The nanobody in this study covers a surface of the ClpXP protease specificity-enhancing factor from Betaproteobacteria made up of a loop, a short helix with exposed isoleucines, and neighboring strands that carry glutamates. All structures and effects on binding described here come from computation and are not experimental results.

Target sequence: MDKKKPYLIKAIYDWCLNENTTPFLTVRLNGKSVVPIQFINEAEITLNISASATNGLSFNENDISFKARFNGIEEYLSIDYIEITAIFSKEDGDGLLFEVNTNNESSKQNSYKNSHLKVIK

Starting nanobody: QVQLQESGGGLVQAGGSLRLSCAASGYTISDLDMGWYRQAPGKEREFVAAINRGGGTNYADSVKGRFTISRDNAKNTVYLQMNSLKPEDTAVYYCAAADVSPGRKYYWGQGTQVTVSS

Modelled complex:
């Protein structure tokens, strides 16, 4: 993992907080992140990590951890930095993109699978 | 290593009920998030129901109010009670488990066929 990536993600997160915008993460799931079991069949997910959508958000050495509610049920998440493909402002559409180490057919499959991306609140 | 074995599938008329069981071995299910997925011929596997370690449940919209997931930690078994079955519920139903440790692993059963006739 690029050792600068956690710092860059935190910077965009803090920028979103200062601008009163909503930080979104895009995650390509490949076995390192912990997500609710209803999402384990998804290739990518999009997460709202704003203060209003999370409880106990922590930027750790290797992951971002937090609790969030899905259909009224609080679930624990751990998102490994290596699986984060983007952090951006929902309102501005601006932020950072990251390449992840995955199978190299992903650009076509990502385009096909954008219709399966979900915002998790 | 967790091994999952589904049972309870079969042929049932529309409006009927079935109860699926998923027996786990290799770990206690009290340490696992558990769920059910299903796959109809020619379709992608889809989420049906989940129950987390704390007992919280989630359901796909298509089954809410008709299906109930439950766990019996003493029997190391998860259940899916399926009521008011419809022909569109016809699928192979898979038990799924998620290990909560870092480097999380997912485990799948072999599946059990549910066929709902009109």
């Amino acid at each position: 993992m690029d050792k600068k990536k956690p710092y860059l993600i935190k910077a965009i997160y803090d920028w979103c907080l200062n601008e009163n915008t909503t930080p979104f993460l895009t995650v390509r799931l490949n076995g390192k992140s912990v997500v609710p079991i209803q999402f384990i069949n998804e290739a990518e997910i999009t997460l709202n990590i704003s203060a209003s959508a999370t409880n106990g958000l922590s930027f750790n050495e290797n992951d971002i951890s937090f609790k969030a509610r899905f259909n009224g049920i609080e679930e624990y998440l751990s998102i490994d930095y290596i699986e984060i493909t983007a952090i951006f402002s929902k309102e501005d559409g601006d932020g950072l993109l990251f390449e992840v180490n995955t199978n190299n057919e992903s650009s076509k499959q990502n385009s096909y699978k954008n219709s399966h991306l979900k915002v998790i609140k | 290593q967790v091994q999952l074995q589904e049972s309870g599938g079969g042929l049932v008329q529309a409006g009927g009920s079935l109860r699926l069981s998923c027996a786990a071995s290799g770990y206690t299910i009290s340490d696992l998030d558990m769920g059910w997925y299903r796959q109809a011929p020619g379709k992608e596997r889809e989420f049906v129901a989940a129950i987390n370690r704390g007992g919280g449940t989630n359901y796909a919209d298509s089954v809410k109010g008709r299906f109930t997931i439950s766990r019996d930690n003493a029997k190391n078994t998860v259940y899916l009670q399926m009521n008011s079955l419809k022909p569109e519920d016809t699928a192979v139903y898979y038990c799924a488990a998620a290990d909560v440790s870092p480097g999380r692993k997912y485990y799948w059963g072999q599946g059990t066929q549910v066929t709902v006739s009109s």

Residues are numbered sequentially along each chain, without an antibody numbering scheme. At the outset, the binder's framework residues Tyr37, Arg45, Phe47 and Trp108 meet the target from Ile37 to Asn41. Its CDR3 loop lies against the target's Val34, Val35, Ile37 and Ile40, while CDR2 reaches Gln38, Asn71 and Glu75. Each design makes substitutions in the current lead, initially the starting nanobody, and they are carried forward only if the design becomes the new lead.

The first design has leucine in place of Met34, a CDR1 residue that only grazes the target's Ile37. Predicted binding is essentially unchanged, and the methionine stays. Leucine makes the same marginal contact, so this exchange of similarly sized hydrophobic side chains seems to matter little.

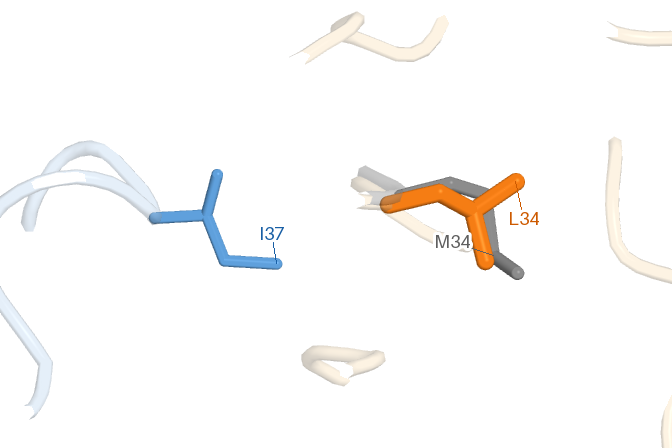
Leucine in place of Met34 near the target's Ile37, with the old side chain gray, the new one orange and target residues blue. Each close-up shows one of several predicted models, with close polar atoms joined by dashes; the text follows the consensus of the predictions, so the two can differ.

Next comes threonine in place of Gly103, which sits in CDR3 at the fringe of the target's Gly31 and Lys32. This design is expected to be a much weaker binder, and it has no reliable modelled pose. Glycine can adopt backbone angles that a branched residue cannot, and the loop may depend on that freedom.

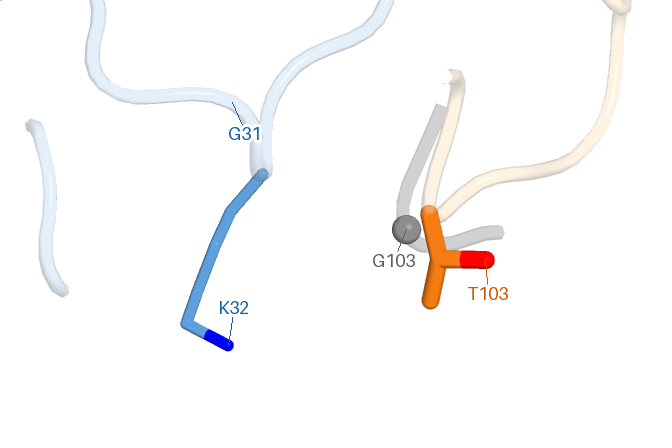
Threonine in place of Gly103, overlaid on the earlier pose beside the target's Gly31 and Lys32.

One design combines serine in place of Gly56 in CDR2 with alanine in place of Val100 in CDR3. The old residues lightly touch the target's Ile73 and Val34, respectively. The pair is disfavored by the calculation. Ser56 rests against Ile73 and the binder's Tyr106 gains a hydrogen bond to the backbone of the target's Ser33, but Ala100 has no consistent contact and the binder's Asn52 loses its hydrogen bond to Glu75. The losses may outweigh the gains, though neither substitution can be singled out.

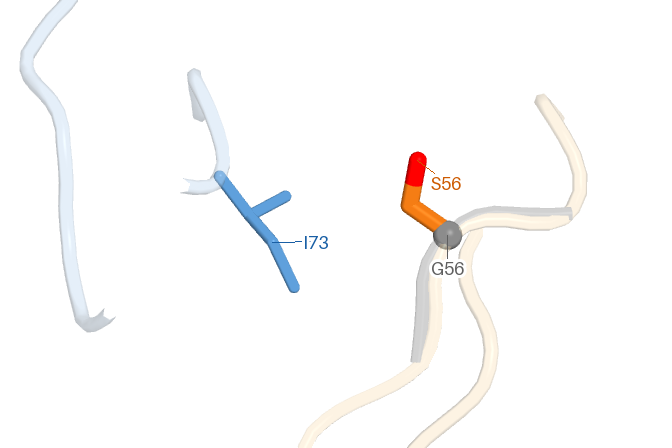
Serine in place of Gly56 beside the target's Ile73, with the old binder overlaid on the new pose.

The binder's Asn58, in CDR2, lies against the target's Gln38 and hydrogen-bonds to Asn71. With arginine in place of Asn58, predicted binding is far weaker. The binder can no longer be placed with confidence, perhaps because a long, charged side chain fits poorly where a compact amide sat.

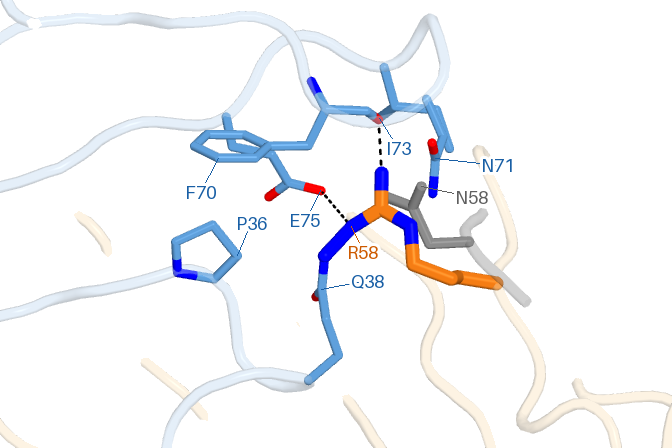
Arginine in place of Asn58 among the target's Gln38, Phe70, Asn71, Ile73 and Glu75.

Back in CDR3, Arg104 leans on the target's Val34 and hydrogen-bonds to the backbone of Val35. Proline in place of Arg104 is predicted to boost binding, and this design becomes the current lead. Pro104 has no lasting contact with the target, but the binder's Tyr106 gains a hydrogen bond to the backbone of Ser33. Proline restricts the backbone, so it may help by holding the loop in a shape that suits its neighbors.

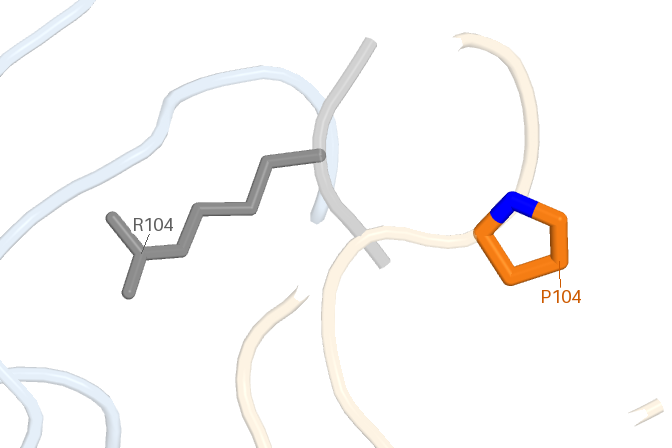
Proline in place of Arg104, with the old binder overlaid on the new pose and no target residue near enough to draw.

The following design has leucine in place of Asn58, the neighbor of the target's Gln38 and Asn71, and histidine in place of Lys105, a CDR3 residue with no persistent target contact. The calculation strongly disfavors the combination and finds no dependable pose. Leucine cannot form the side-chain hydrogen bonds of asparagine, but this design alone cannot separate that from the effect of histidine.

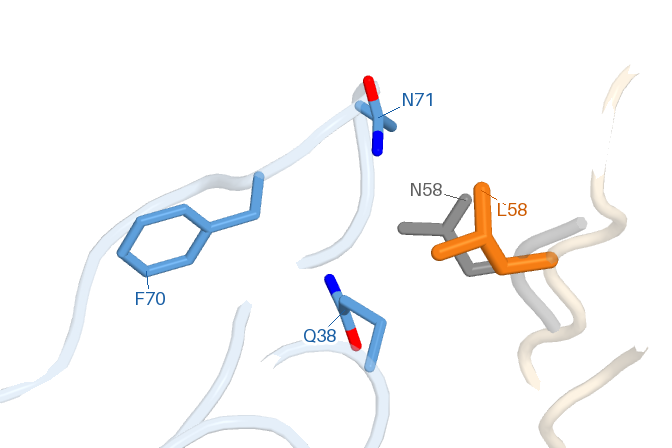
Leucine in place of Asn58 near the target's Gln38, Phe70 and Asn71.

Histidine in place of Lys105 is then tested alone. The result is expected to be a weaker binder. Like the lysine, histidine makes no consistent contact, so the contacts do not explain the decline. The drop is smaller than with the pair, which suggests that Leu58 added harm of its own.

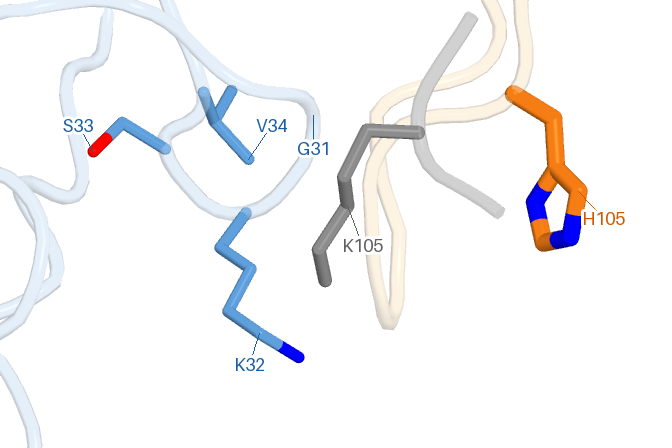
Histidine in place of Lys105 beside the target loop from Gly31 to Val34.

Gly35, in the binder's CDR1, just brushes the target's Ile37. Arginine in place of Gly35 is predicted to diminish binding sharply, and no trustworthy pose emerges. The absence of a side chain here may be what leaves room for the target's helix.

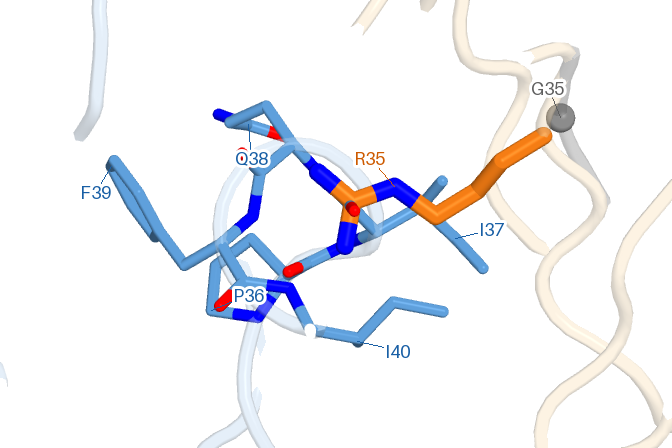
Arginine in place of Gly35, overlaid on the earlier pose against the target's Pro36 to Ile40.

Another design puts leucine in place of Lys105, which still has no regular partner on the target. Predicted binding is much weaker, and the placement of the binder becomes uncertain. Both leucine and histidine give up the lysine's reach and dependable positive charge, which might matter to the loop in ways the contacts do not reveal.

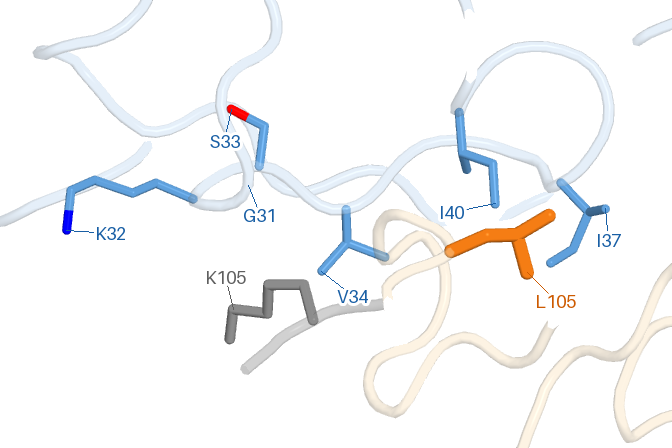
Leucine in place of Lys105, overlaid on the earlier pose near the target's Gly31 to Val34, Ile37 and Ile40.

At the base of CDR3, Ala96 makes only glancing contact with the target's Ile37 and Ile40. Threonine in place of Ala96 is favored by the calculation and joins Pro104 in the current lead. Thr96 sits snugly against Ile37, probably filling space that alanine left open. The gain comes even though the binder's Tyr37 loses its hydrogen bond to the backbone of Gln38, and Asn58 its bond to Asn71.

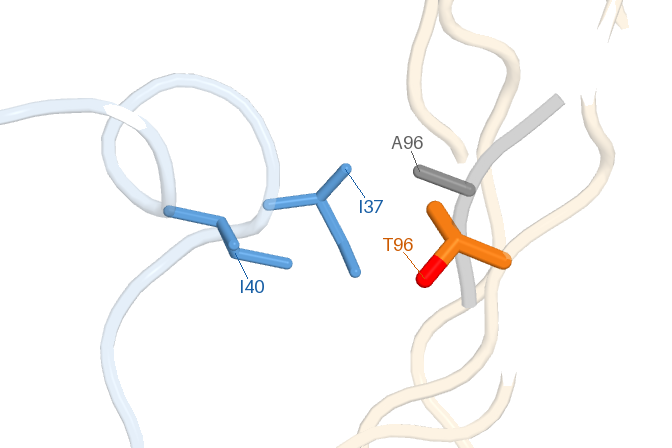
Threonine in place of Ala96 beside the target's Ile37 and Ile40.

In this lead, the binder's Lys105 rests on the target's Lys32 and Val34. A design with arginine in place of Lys105 is expected to be a weaker binder. Arginine keeps those contacts, reaches Gly31 and hydrogen-bonds to the backbone of Lys32. Elsewhere, the binder's Tyr37 regains its bond to Gln38 and Thr96 meets Ile40, but Asn52 loses its packing against Glu75 and Asn58 against Gln38. The gains may come at the expense of the fit along CDR2.

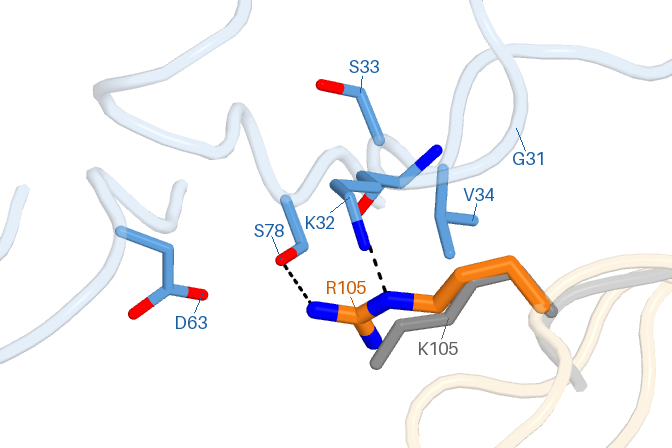
Arginine in place of Lys105 with the target's Gly31 to Val34, Asp63 and Ser78.

The neighboring Tyr106 hydrogen-bonds to the backbone of the target's Ser33 and Val35 and lays its ring against Ile40. With tryptophan in place of Tyr106, predicted binding is far weaker and no convincing pose remains. Tryptophan is bulkier and lacks the hydroxyl, so it probably cannot reproduce that arrangement.

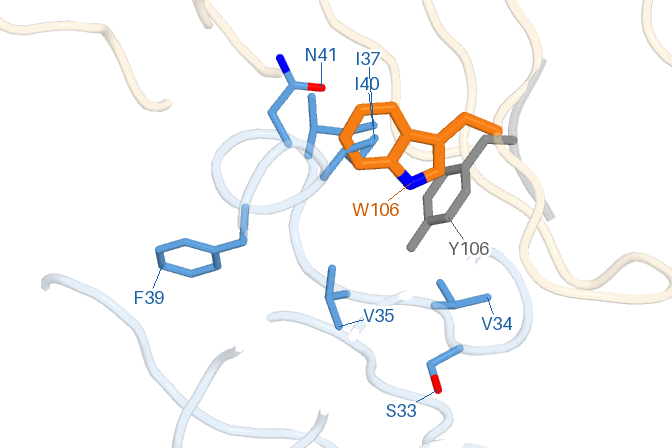
Tryptophan in place of Tyr106, overlaid on the earlier pose near the target's Ser33, Val34, Val35, Ile37 and Ile40.

Phenylalanine in place of Gly35, at the edge of the target's Ile37, is next paired with leucine in place of Tyr106, the partner of Ser33, Val35 and Ile40. Together they are predicted to diminish binding greatly, leaving the pose unresolved. Added bulk at position 35 or the loss of the tyrosine's hydrogen bonds could each be responsible.

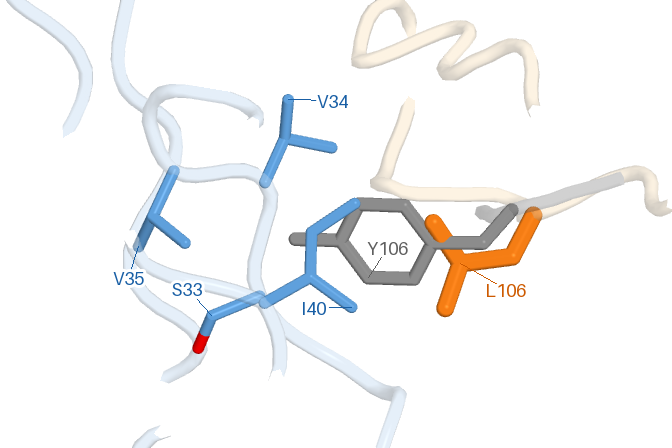
Leucine in place of Tyr106, overlaid on the earlier pose with the target's Ser33, Val34, Val35 and Ile40.

The binder's Asp33, in CDR1, touches the target's Ile37 and lies near the like-charged Glu75, while Thr96 also rests on Ile37. A design with asparagine in place of Asp33 and alanine in place of Thr96 is heavily disfavored by the calculation. It has no reliable pose, although removing a charge repulsion might seem helpful. Returning to alanine undoes an earlier gain, but previous leads held a pose with Ala96, so Asn33 probably contributes too.

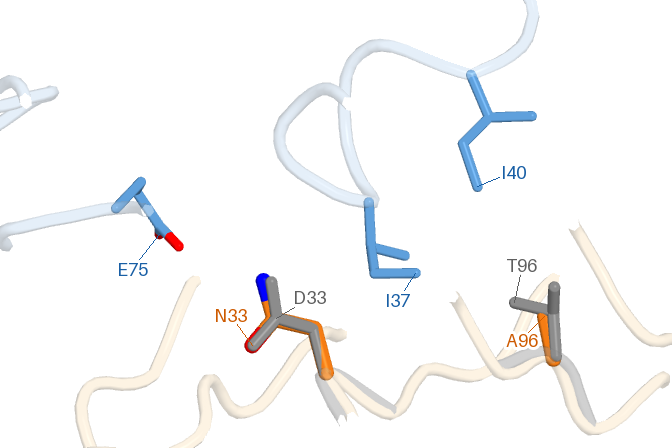
Asparagine in place of Asp33 and alanine in place of Thr96, overlaid on the earlier pose with the target's Ile37, Ile40 and Glu75.

Another pairing has isoleucine in place of Gly35 and serine in place of Gly56, where the glycines skim the target's Ile37 and Ile73, respectively. This design is expected to be a much weaker binder, with no well-defined placement. Ser56 was compatible with a pose earlier, whereas every larger residue at position 35 has come with the loss of one. Crowding by isoleucine is thus the likelier cause, though it is not isolated here.

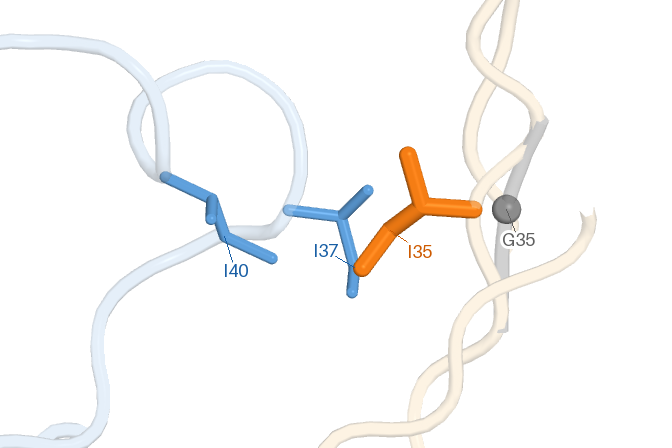
Isoleucine in place of Gly35, overlaid on the earlier pose beside the target's Ile37 and Ile40.

Gly54, in CDR2, has no consistent target contact, and Lys105 lies against the target's Lys32 and Val34. With tyrosine in place of Gly54 and arginine in place of Lys105, predicted binding is stronger, and both enter the current lead. Tyr54 spreads over the target's Lys67, Glu74, Glu75 and Tyr76. Arg105 contacts Gly31, Lys32 and Val34 and hydrogen-bonds to Ser78 and the backbone of Lys32, while the binder's Val100 loses contact with Tyr76.

Arginine alone was disfavored in the same lead, so the gain appears to come from the tyrosine, by itself or in cooperation with arginine. A broad ring with a polar tip is well suited to lying across long charged side chains and an aromatic neighbor.

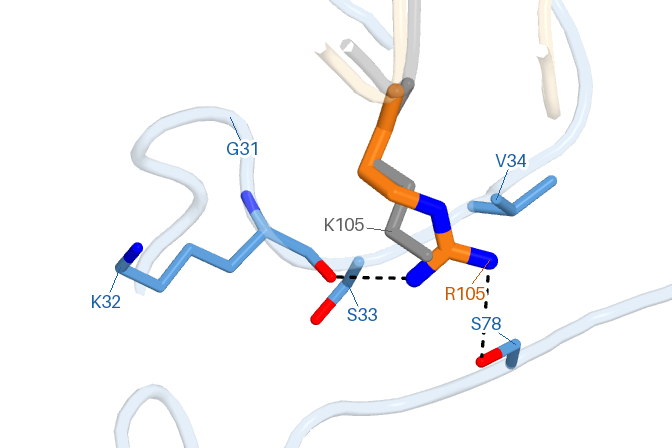
Arginine in place of Lys105 with the target's Gly31 to Val34 and Ser78.

The same positions change again, with methionine in place of Tyr54 on the target's strand surface and leucine in place of Arg105 beside its loop. The calculation strongly disfavors this design and cannot settle on a pose. Methionine lacks the flat ring, and leucine cannot make arginine's hydrogen bonds. Leucine at 105 was very costly by itself earlier, so little can be concluded about methionine.

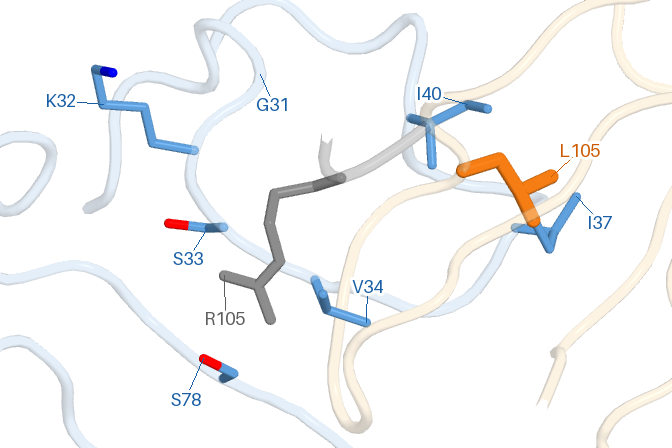
Leucine in place of Arg105, overlaid on the earlier pose near the target's Gly31 to Val34 and Ser78.

Threonine in place of Arg105 changes only the residue that spans the target's Gly31, Lys32, Val34 and Ser78. It is predicted to diminish binding substantially. Thr105 keeps no steady hold on the target, the binder's Tyr37 loses its packing against Ile37, and Asn58 loses a hydrogen bond it makes to Glu75 in the lead. Threonine is probably too short, consistent with the poor showing of histidine and leucine here.

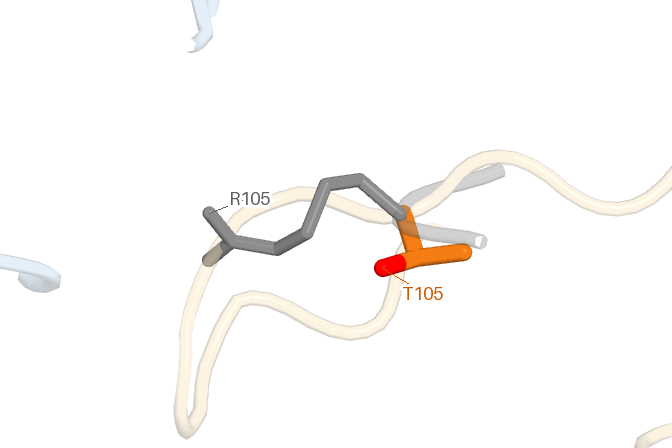
Threonine in place of Arg105, with the old binder overlaid on the new pose and no target residue near enough to draw.

Phenylalanine in place of Tyr106 removes just the hydroxyl from the residue that bonds to the target's Ser33 and Val35 and rests on Ile40. Predicted binding is much weaker. The ring still meets Ile40, but the hydrogen bonds disappear. Across the interface, the binder's Asn52, Arg53 and Tyr54 lose their packing against Glu75, Tyr76 and Lys67, respectively. The hydroxyl therefore seems to help position the whole binder.

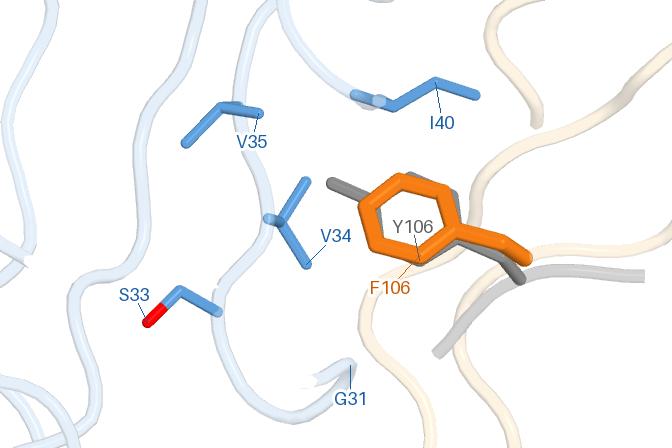
Phenylalanine in place of Tyr106 with the target's Gly31, Ser33, Val34, Val35 and Ile40.

The best design overall has tyrosine in place of Gly54, threonine in place of Ala96, proline in place of Arg104 and arginine in place of Lys105. It is expected to be a much stronger binder than the starting nanobody, and its interface is modelled with confidence.

Final nanobody: QVQLQESGGGLVQAGGSLRLSCAASGYTISDLDMGWYRQAPGKEREFVAAINRYGGTNYADSVKGRFTISRDNAKNTVYLQMNSLKPEDTAVYYCTAADVSPGPRYYWGQGTQVTVSS

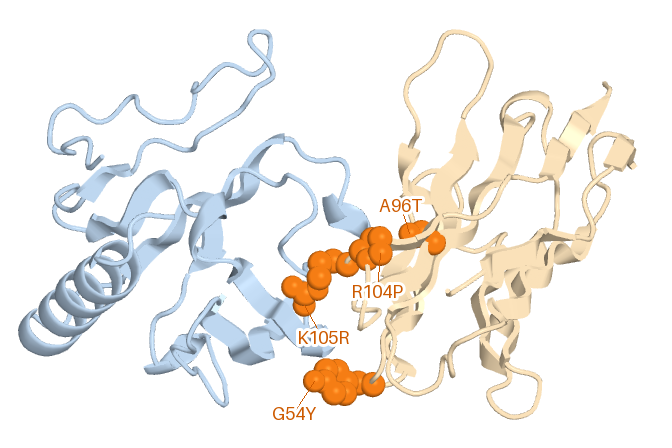
The whole final complex, with the target pale blue, the binder pale orange and the side chains that differ from the start as orange spheres.

Around the target's Ile37 and Ile40, the predictions favor a close fit. The binder's Tyr37, Phe47 and Trp108 supply aromatic surface, Thr96 adds modest bulk, and Gly35 appears to leave necessary room. Along the target's loop, they favor tyrosine at binder position 106, whose hydroxyl reaches the backbone of Ser33 and Val35. They also favor Gly103 and Pro104, probably for loop shape, and a long, positively charged residue at 105, with arginine preferred only in the design that also has Tyr54. On the target's strands, they favor that tyrosine across Lys67 and Glu74 to Tyr76, with the compact, polar Asn52 and Asn58 bonding to Glu75.

The calculations argue against bulk at binder position 35, arginine or leucine at 58, shorter or uncharged residues at 105, and even the closest aromatic substitutes for Tyr106. They also give no support for neutralizing Asp33 simply because it lies near the target's Glu75.